Mutating an antibody Fv against a bacterial hemerythrin-like protein

The target was a bacterial hemerythrin-like domain-containing protein: MKKGKLQELADSSHAQSAHSVVKLLVADHDLMRTLMDEVKSQKATPAKQKLAFKELKRTVQSHVKAEESTFLTLIEHHPKFEDRALEGYEEHRVHETILSGITHVREETRQIQQMKVFCEILEHHLDEEEEYLFPRFKKYAALSTRRKIGRRFLKVRKRTDTMSKKRGAARFS

The starting antibody Fv, numbered sequentially along each chain, was: VH: QVQLVQSGAEVKKPGASVKVSCKASGYTYTNLQFHWVRQAPGQGLEYMGWIILHYDVTNYAQKFQGRVTMTRDTSISTVYMEVRRLRSDDTAVYYCATQYGYGDVWGQGTLVTVSS VL: DIVMTQSPSSLSASVGDRVTITCRASQNSSKRLHWYQHEPGKAPKLLIYAADKLAGGVTSRFSGSGSGTDFTLTISTLQPEDFATYYCLQKHESDATFGGGTKVDIK

The two are predicted to dock like this:
């Protein structure tokens, strides 16, 4: 496998050919894991943990919208993937419920512990996709199909990420 | 292609500070995590910490806590790593790196020499 | 702090040999251990991530195994281009630490 994901993002022609949806999904998972490490860190201050969690929540929300509207909607009617896709949608609803509940917790120590529990639940979900769903999908779908879905995923991901940032301070440059 | 271009070599005296830049090109959005790694002459690789370009979230290895600051300027796709209160044992080649697909993309390295 | 014990620190081997390098972590890292190849004057190259997953573009004669505290990098049939220094990198929460390195020299 050759590197090419961010190359495609810089060059218009390479962007179309470089980005498999699986590579883009895994890149988001890697970003989430980095943020989860900070949330779970025994050395981080509560302020750093909360900042990391805020960005994790934004990342998860943008990722879920893009994944559901491009990848999951494509595979949800296929006999080989229907059960995994439905499970994915339901797990996303569970994640949303947990995230909402954490937002309402006022005691700092309890809130941080709930953030850590969410990270454990999310990590399991990411691991299962990477271990079972993505390899099976790669066997089923040709690279050209994965790149077509990848272009759609990236378009949605950029749009939802921009909308989230208009509520916050940071922007793409 | 994603490329990481670092600032040029520097010579500094003990007690000074150095700020190395790492400019990324060949990408259109900022879900990149940048790592800083150094190698002193005759030594192994030493991990320094990370910064996420898009989200101003950083982490420093314990050895560097309090002496290293990583910052970013998203408008020019650049991350910075600053080492303060330099000592002679900070002489090293400093690398920035990022994950890209199933492999790493590394800058060319920046030699920082600390001598009297 | 994470302490990584990488062994051996050096070894001599011939082309065609099977080479085994180990890392032991002072803390359980689950599968969060990565292996890098490094030649002087070049940037490090990722070989194995998440203990046992092959990085893109890396030949399958490299393999990794282990979880928890004990991890192994294996080169099944050593080739001339494999003479380099190998490092493990352990991640535990937000911390990351390289092992001391294993220099693989031609016999």
């Amino acid at each position: 496998m050759k590197k090419g994901k961010l190359q495609e993002l810089a060059d218009s022609s390479h962007a179309q050919s470089a980005h498999s949806v699986v590579k883009l999904l895994v890149a988001d998972h890697d970003l989430m894991r980095t943020l989860m490490d900070e949330v779970k860190s025994q050395k981080a201050t509560p302020a750093k943990q909360k900042l990391a969690f805020k960005e994790l929540k934004r990342t998860v929300q943008s990722h879920v919208k893009a994944e559901e509207s491009t990848f999951l909607t494509l595979i949800e009617h296929h006999p080989k993937f229907e059960d995994r896709a439905l499970e994915g949608y339901e797990e996303h609803r569970v994640h949303e419920t947990i995230l909402s509940g954490i937002t309402h917790v006022r005691e700092e120590t309890r809130q941080i512990q709930q953030m850590k529990v969410f990270c454990e639940i999310l990590e399991h979900h990411l691991d299962e996709e990477e271990e079972y769903l993505f390899p099976r999908f790669k066997k089923y779908a040709a690279l050209s199909t994965r790149r077509k879905i990848g272009r759609r995923f990236l378009k949605v991901r950029k749009r939802t990420d921009t909308m989230s940032k208009k509520r916050g301070a940071a922007r793409f440059s | 292609q994603v490329q990481l271009v670092q600032s040029g070599a520097e010579v500094k005296k003990p007690g000074a500070s150095v700020k190395v830049s790492c400019k990324a090109s060949g990408y259109t959005y900022t879900n990149l995590q940048f790592h800083w790694v150094r190698q002193a002459p005759g030594q192994g690789l030493e991990y320094m910490g990370w910064i996420i370009l898009h989200y101003d979230v950083t982490n420093y290895a314990q050895k560097f806590q309090g002496r290293v600051t990583m910052t970013r300027d998203t408008s020019i796709s650049t991350v910075y790593m600053e080492v303060r209160r330099l000592r002679s044992d900070d002489t090293a080649v400093y690398y920035c790196a990022t994950q890209y697909g199933y492999g790493d993309v590394w800058g060319q390295g920046t030699l920082v020499t600390v001598s009297s | 702090d994470i302490v990584m014990t990488q062994s051996p620190s050096s070894l001599s081997a011939s082309v065609g040999d099977r080479v085994t390098i180990t890392c032991r972590a002072s803390q359980n890292s689950s599968k969060r251990l990565h292996w890098y190849q490094h030649e002087p004057g070049k940037a490090p190259k990722l070989l194995i991530y998440a203990a046992d997953k092959l990085a893109g573009g890396v030949t399958s004669r490299f393999s990794g195994s282990g979880s928890g505290t004990d991890f192994t990098l294996t080169i099944s049939t050593l080739q001339p281009e494999d003479f380099a220094t190998y490092y493990c990198l352990q991640k535990h929460e937000s911390d990351a630490t390289f092992g001391g390195g294993t220099k693989v020299d031609i016999k």

All structures and effects on binding described here were computed, and none was measured.

The first candidate was heavy-chain Ile52→Leu, in CDR-H2, where isoleucine lay against target Leu31, Thr34 and Leu35. Predicted binding held steady, and the starting design remained the reference, the best design so far. The pose shifted and leucine reached only target Leu31, but a similar branched hydrophobic side chain apparently sufficed.

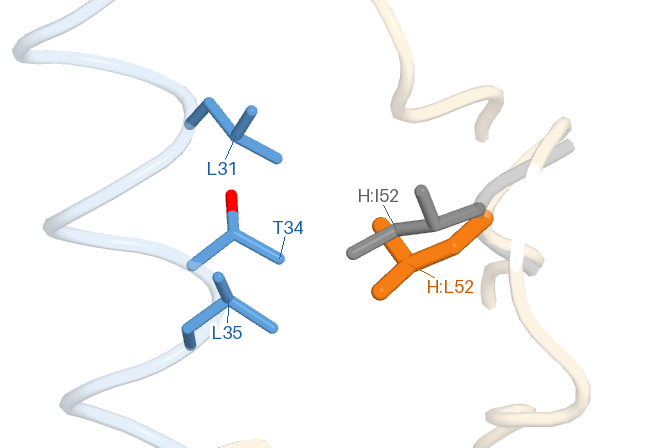
Heavy-chain Ile52→Leu, with the old side chain gray, the new one orange, and target Leu31, Thr34 and Leu35 blue. In every panel, a dashed line is a polar contact in that particular model; the discussion ignores those that don't recur across predictions.

Light-chain Glu93→Asn, in CDR-L3, replaced a glutamate that touched target Ser41 and hydrogen-bonded to the backbone of target Gln42. It yielded a far tighter predicted binder, which became the reference. Asparagine kept the backbone bond, and in a shifted pose heavy-chain Tyr100 gained a hydrogen bond to target His19. A shorter, neutral side chain may have let the antibody settle better against this target loop.

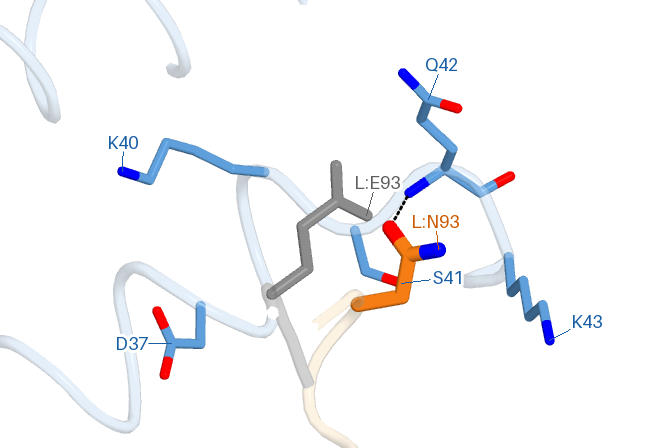
Light-chain Glu93→Asn beside target Ser41, Gln42 and Lys43.

Heavy-chain Ile52→Met changed the isoleucine that now rested on target Leu31 and Leu35. Modelled binding was far weaker than in the reference, and the mutation was dropped. No reliable pose emerged; possibly the longer, flexible methionine fitted these leucines less well than a branched side chain.

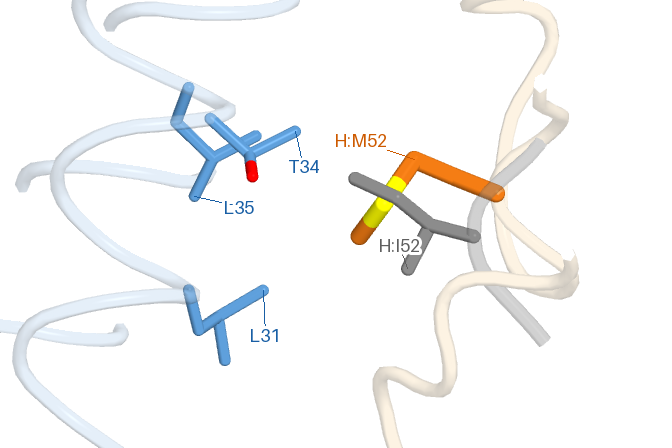
Heavy-chain Ile52→Met with target Leu31, Thr34 and Leu35.

Heavy-chain Trp50→Asp, in CDR-H2, removed a ring that covered target Thr34 and Glu38. Against the reference, this candidate ranked far lower for predicted binding and was discarded. Aspartate only grazed Thr34, and the losses elsewhere included the hydrogen bond from heavy-chain Asn59 to Glu38. Giving up a broad surface and placing an acid near a glutamate probably both hurt.

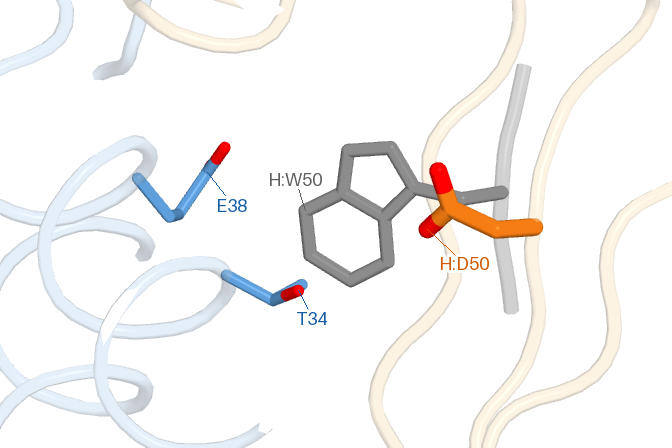
Heavy-chain Trp50→Asp with target Thr34 and Glu38.

Heavy-chain Gly26→Thr, in CDR-H1, added a side chain where glycine just brushed target His19. The predicted comparison was a tie, so the reference stood. Threonine made no lasting target contact, suggesting a position at the margin of the interface.

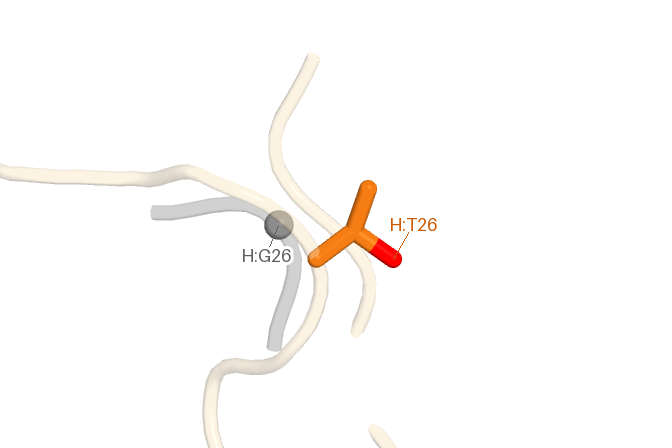
Heavy-chain Gly26→Thr, with no target residue near enough to draw.

Light-chain Ser94→Lys, in CDR-L3, replaced a serine hydrogen-bonded to both the backbone and side chain of target Glu38. Predicted binding was far lower, and serine stayed. The complex could not be placed with confidence. Although lysine complements glutamate in charge, it was probably too long for the place serine occupied.

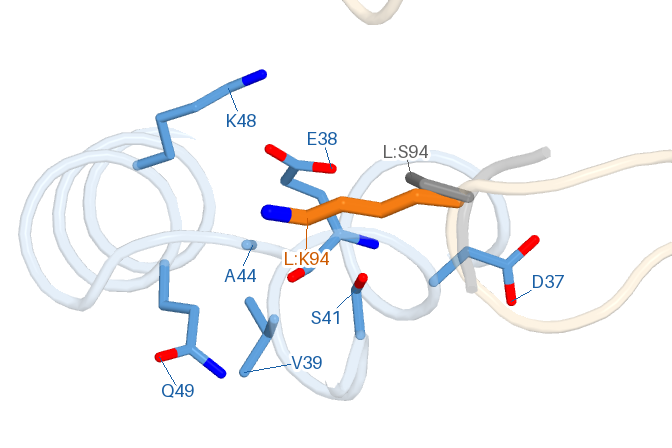
Light-chain Ser94→Lys, laid onto the earlier design's pose, with target Asp37, Glu38, Ser41 and Lys48.

Heavy-chain Tyr27→Leu, in CDR-H1, altered a residue in only glancing contact with target Ala27. It gave a far looser predicted binder and was not kept. Leucine had no stable target contact, while heavy-chain Tyr29, Trp50 and Val57 each lost packing. The tyrosine may therefore have mattered by supporting its own loop.

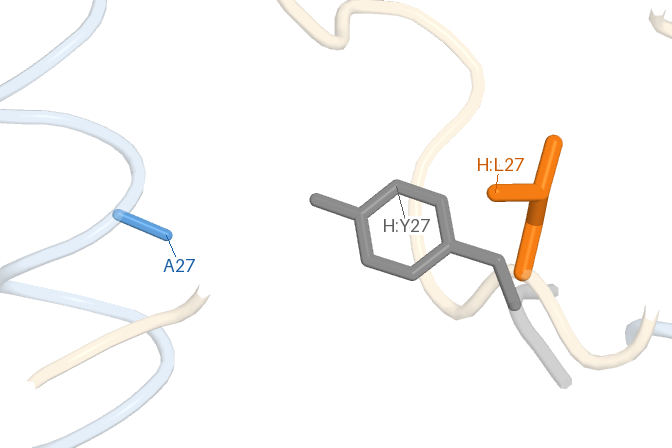
Heavy-chain Tyr27→Leu near target Ala27.

Light-chain Ser94→Tyr exchanged the serine bonded to target Glu38 for another hydroxyl-bearing residue. Computed binding was far weaker than in the reference, which was retained. No trustworthy pose was found. Taken with the lysine result, this suggested that the position needed a small side chain, and that a hydroxyl alone was insufficient.

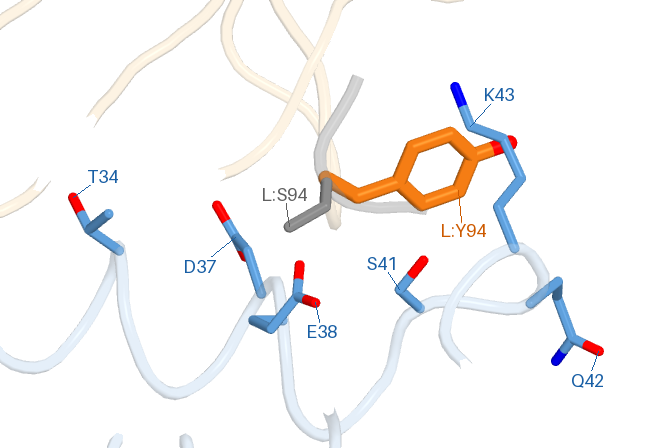
Light-chain Ser94→Tyr with target Asp37, Glu38 and Ser41.

Heavy-chain Tyr102→Met, in CDR-H3, replaced a ring lying on target Val22 and Val26. The candidate ranked far below the reference for predicted binding and was set aside. Methionine touched both valines and target Lys23, but the pose moved: heavy-chain Thr30 gained a hydrogen bond while heavy-chain Tyr29, Tyr55 and Val57 lost contacts. The rigid ring may have helped orient the whole antibody.

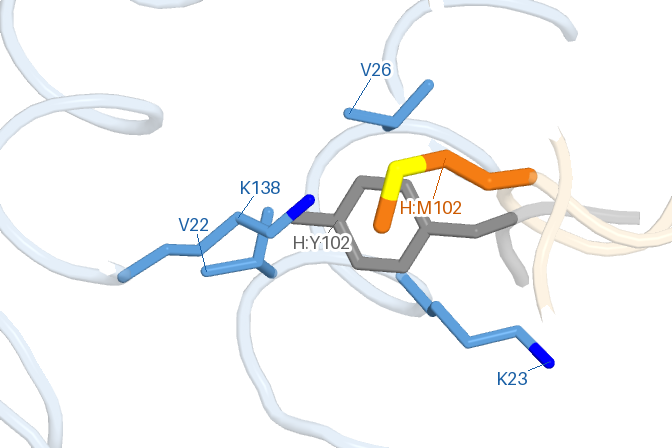
Heavy-chain Tyr102→Met, with the old binder laid onto the new pose, beside target Val22, Lys23 and Val26.

Heavy-chain Gln99→Glu, in CDR-H3, put a charge on a residue that leaned against target Asp30. The predicted advantage went to the candidate, which became the reference. Glutamate still touched Asp30, and heavy-chain Tyr29 lost its contact with target Lys158. These contacts did not explain the gain, since neighbouring acids ordinarily repel.

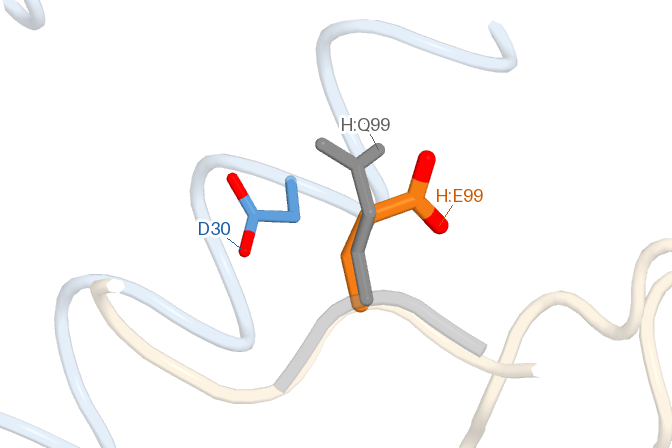
Heavy-chain Gln99→Glu beside target Asp30.

Light-chain Arg32→Lys, in CDR-L1, changed the salt-bridge partner of target Asp37. Predicted binding fell sharply, so arginine stayed. The pose was too uncertain to interpret, but positive charge alone seemed inadequate. Arginine's reach and its flat, hydrogen-bonding guanidinium group may have been needed.

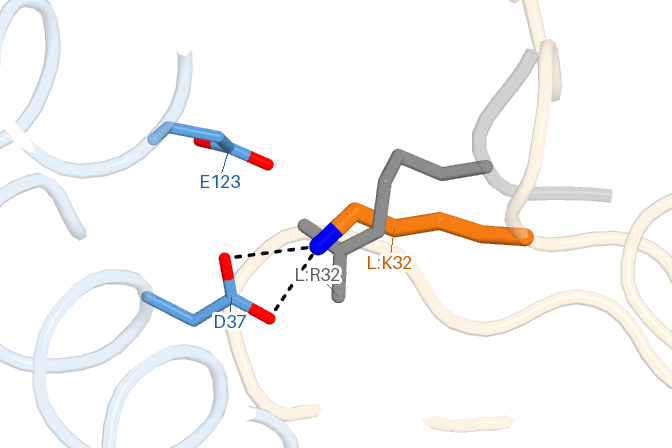
Light-chain Arg32→Lys with target Asp37 and Glu123.

Heavy-chain Val57→Leu, in CDR-H2, enlarged a residue nestled among target Leu35, Leu51 and Glu55. It produced a looser predicted binder and was dropped. Leucine met target Leu51 and Ala52 in a shifted pose, where new polar contacts came with losses at heavy-chain Trp50 and Glu99 and light-chain Asn93. The extra bulk probably nudged the antibody out of its better fit.

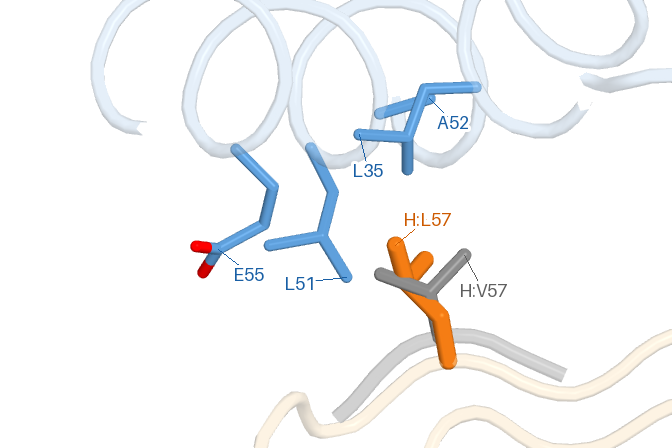
Heavy-chain Val57→Leu among target Leu35, Leu51, Ala52 and Glu55.

Heavy-chain Asn31→Lys, in CDR-H1, replaced an asparagine resting on target Leu31. Modelled binding was far weaker than in the reference, and asparagine was kept. No dependable pose resulted, though a long, charged side chain plausibly suited this hydrophobic neighbour poorly.

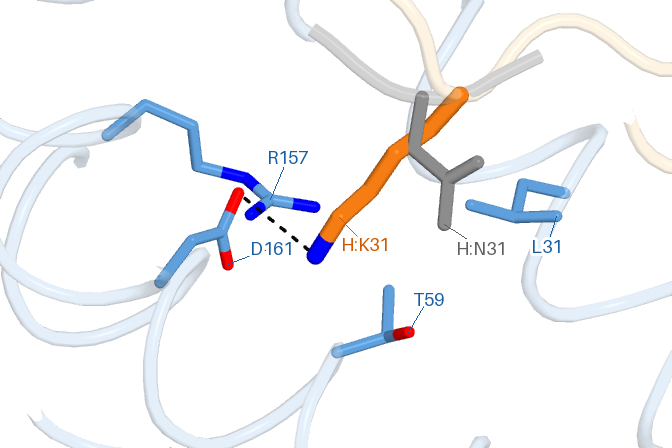
Heavy-chain Asn31→Lys with target Leu31, Arg157 and Asp161.

Heavy-chain Ile52→Ser put a small polar residue where isoleucine met target Leu31 and Leu35. It ranked far lower for predicted binding, leaving the reference unchanged. Its placement was uncertain. With leucine tolerated and methionine and serine disfavored, the site appeared to need both hydrophobic bulk and a branched shape.

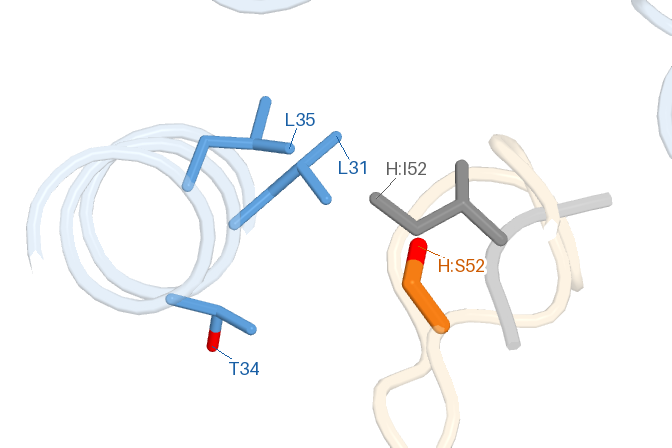
Heavy-chain Ile52→Ser with target Leu31, Thr34 and Leu35.

Heavy-chain Tyr55→Ser, in CDR-H2, removed a tyrosine that touched target Leu35 and Glu55 and hydrogen-bonded to target Thr59. The prediction favored the candidate, making it the reference. Serine still touched Glu55, while heavy-chain His54 gained a hydrogen bond to that glutamate and packing against target Leu31. Heavy-chain Val57 also reached target Ala52. Removing the ring probably gave these neighbours room to approach.

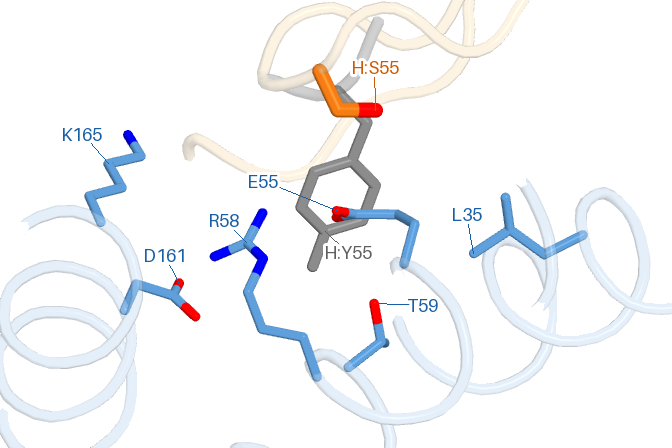
Heavy-chain Tyr55→Ser with target Leu35, Glu55 and Thr59.

Heavy-chain Tyr100→Phe, in CDR-H3, took the hydroxyl from a tyrosine that hydrogen-bonded to target His19 and lay along target His19, Lys23 and Ala27. Predicted binding was about level, and the reference stood. Phenylalanine lost the hydrogen bond but kept the packing, with contacts elsewhere both gained and lost. The ring seemed to matter more than its hydroxyl.

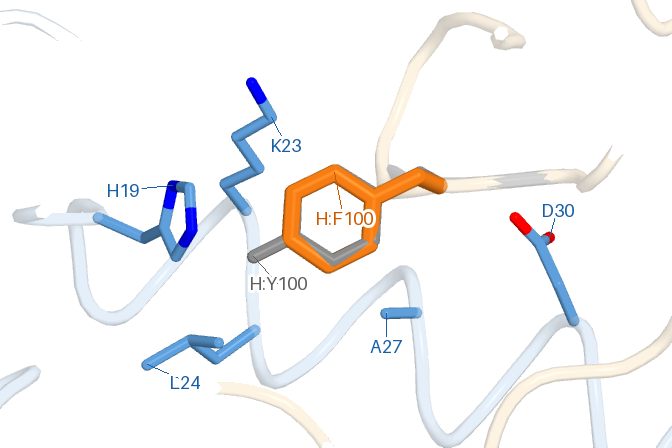
Heavy-chain Tyr100→Phe with target His19, Lys23 and Ala27.

The best design carried light-chain Glu93→Asn with heavy-chain Gln99→Glu and Tyr55→Ser. It had a confidently modelled interface and far better predicted binding than the start. Its sequence was: VH: QVQLVQSGAEVKKPGASVKVSCKASGYTYTNLQFHWVRQAPGQGLEYMGWIILHSDVTNYAQKFQGRVTMTRDTSISTVYMEVRRLRSDDTAVYYCATEYGYGDVWGQGTLVTVSS VL: DIVMTQSPSSLSASVGDRVTITCRASQNSSKRLHWYQHEPGKAPKLLIYAADKLAGGVTSRFSGSGSGTDFTLTISTLQPEDFATYYCLQKHNSDATFGGGTKVDIK

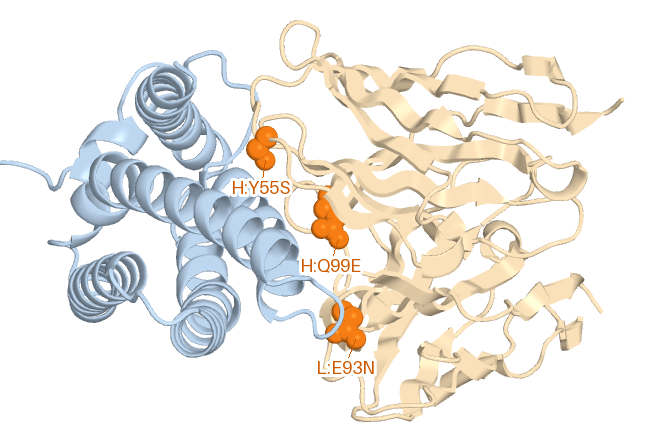
The final complex, with the target pale blue, the binder pale orange and the side chains that differ from the start as orange spheres.

Against this target, the predictions favored close-fitting hydrophobic groups in heavy-chain CDR-H2: Trp50 over target Thr34 and Glu38, isoleucine or leucine at position 52 by target Leu31, and compact Val57 by target Leu35 and Leu51. Serine was preferred to tyrosine at heavy-chain position 55. Elsewhere in the heavy chain, the favored design laid aromatic rings at positions 100 and 102 along the target stretch from His19 to Ala27, retained Tyr27 and Asn31, and carried Glu99, whose benefit remained unexplained.

In the light chain, the predictions favored specific polar contacts: Arg32 paired with target Asp37, neutral Asn93 at the backbone of target Gln42, and small Ser94 at target Glu38. Light-chain Asp95 also formed a salt bridge with target Lys43, but was never varied. The predictions argued against adding bulk at light-chain position 94 or heavy-chain positions 31 and 57, removing the rings at heavy-chain positions 27, 50 and 102, and assuming that lysine could stand in for arginine.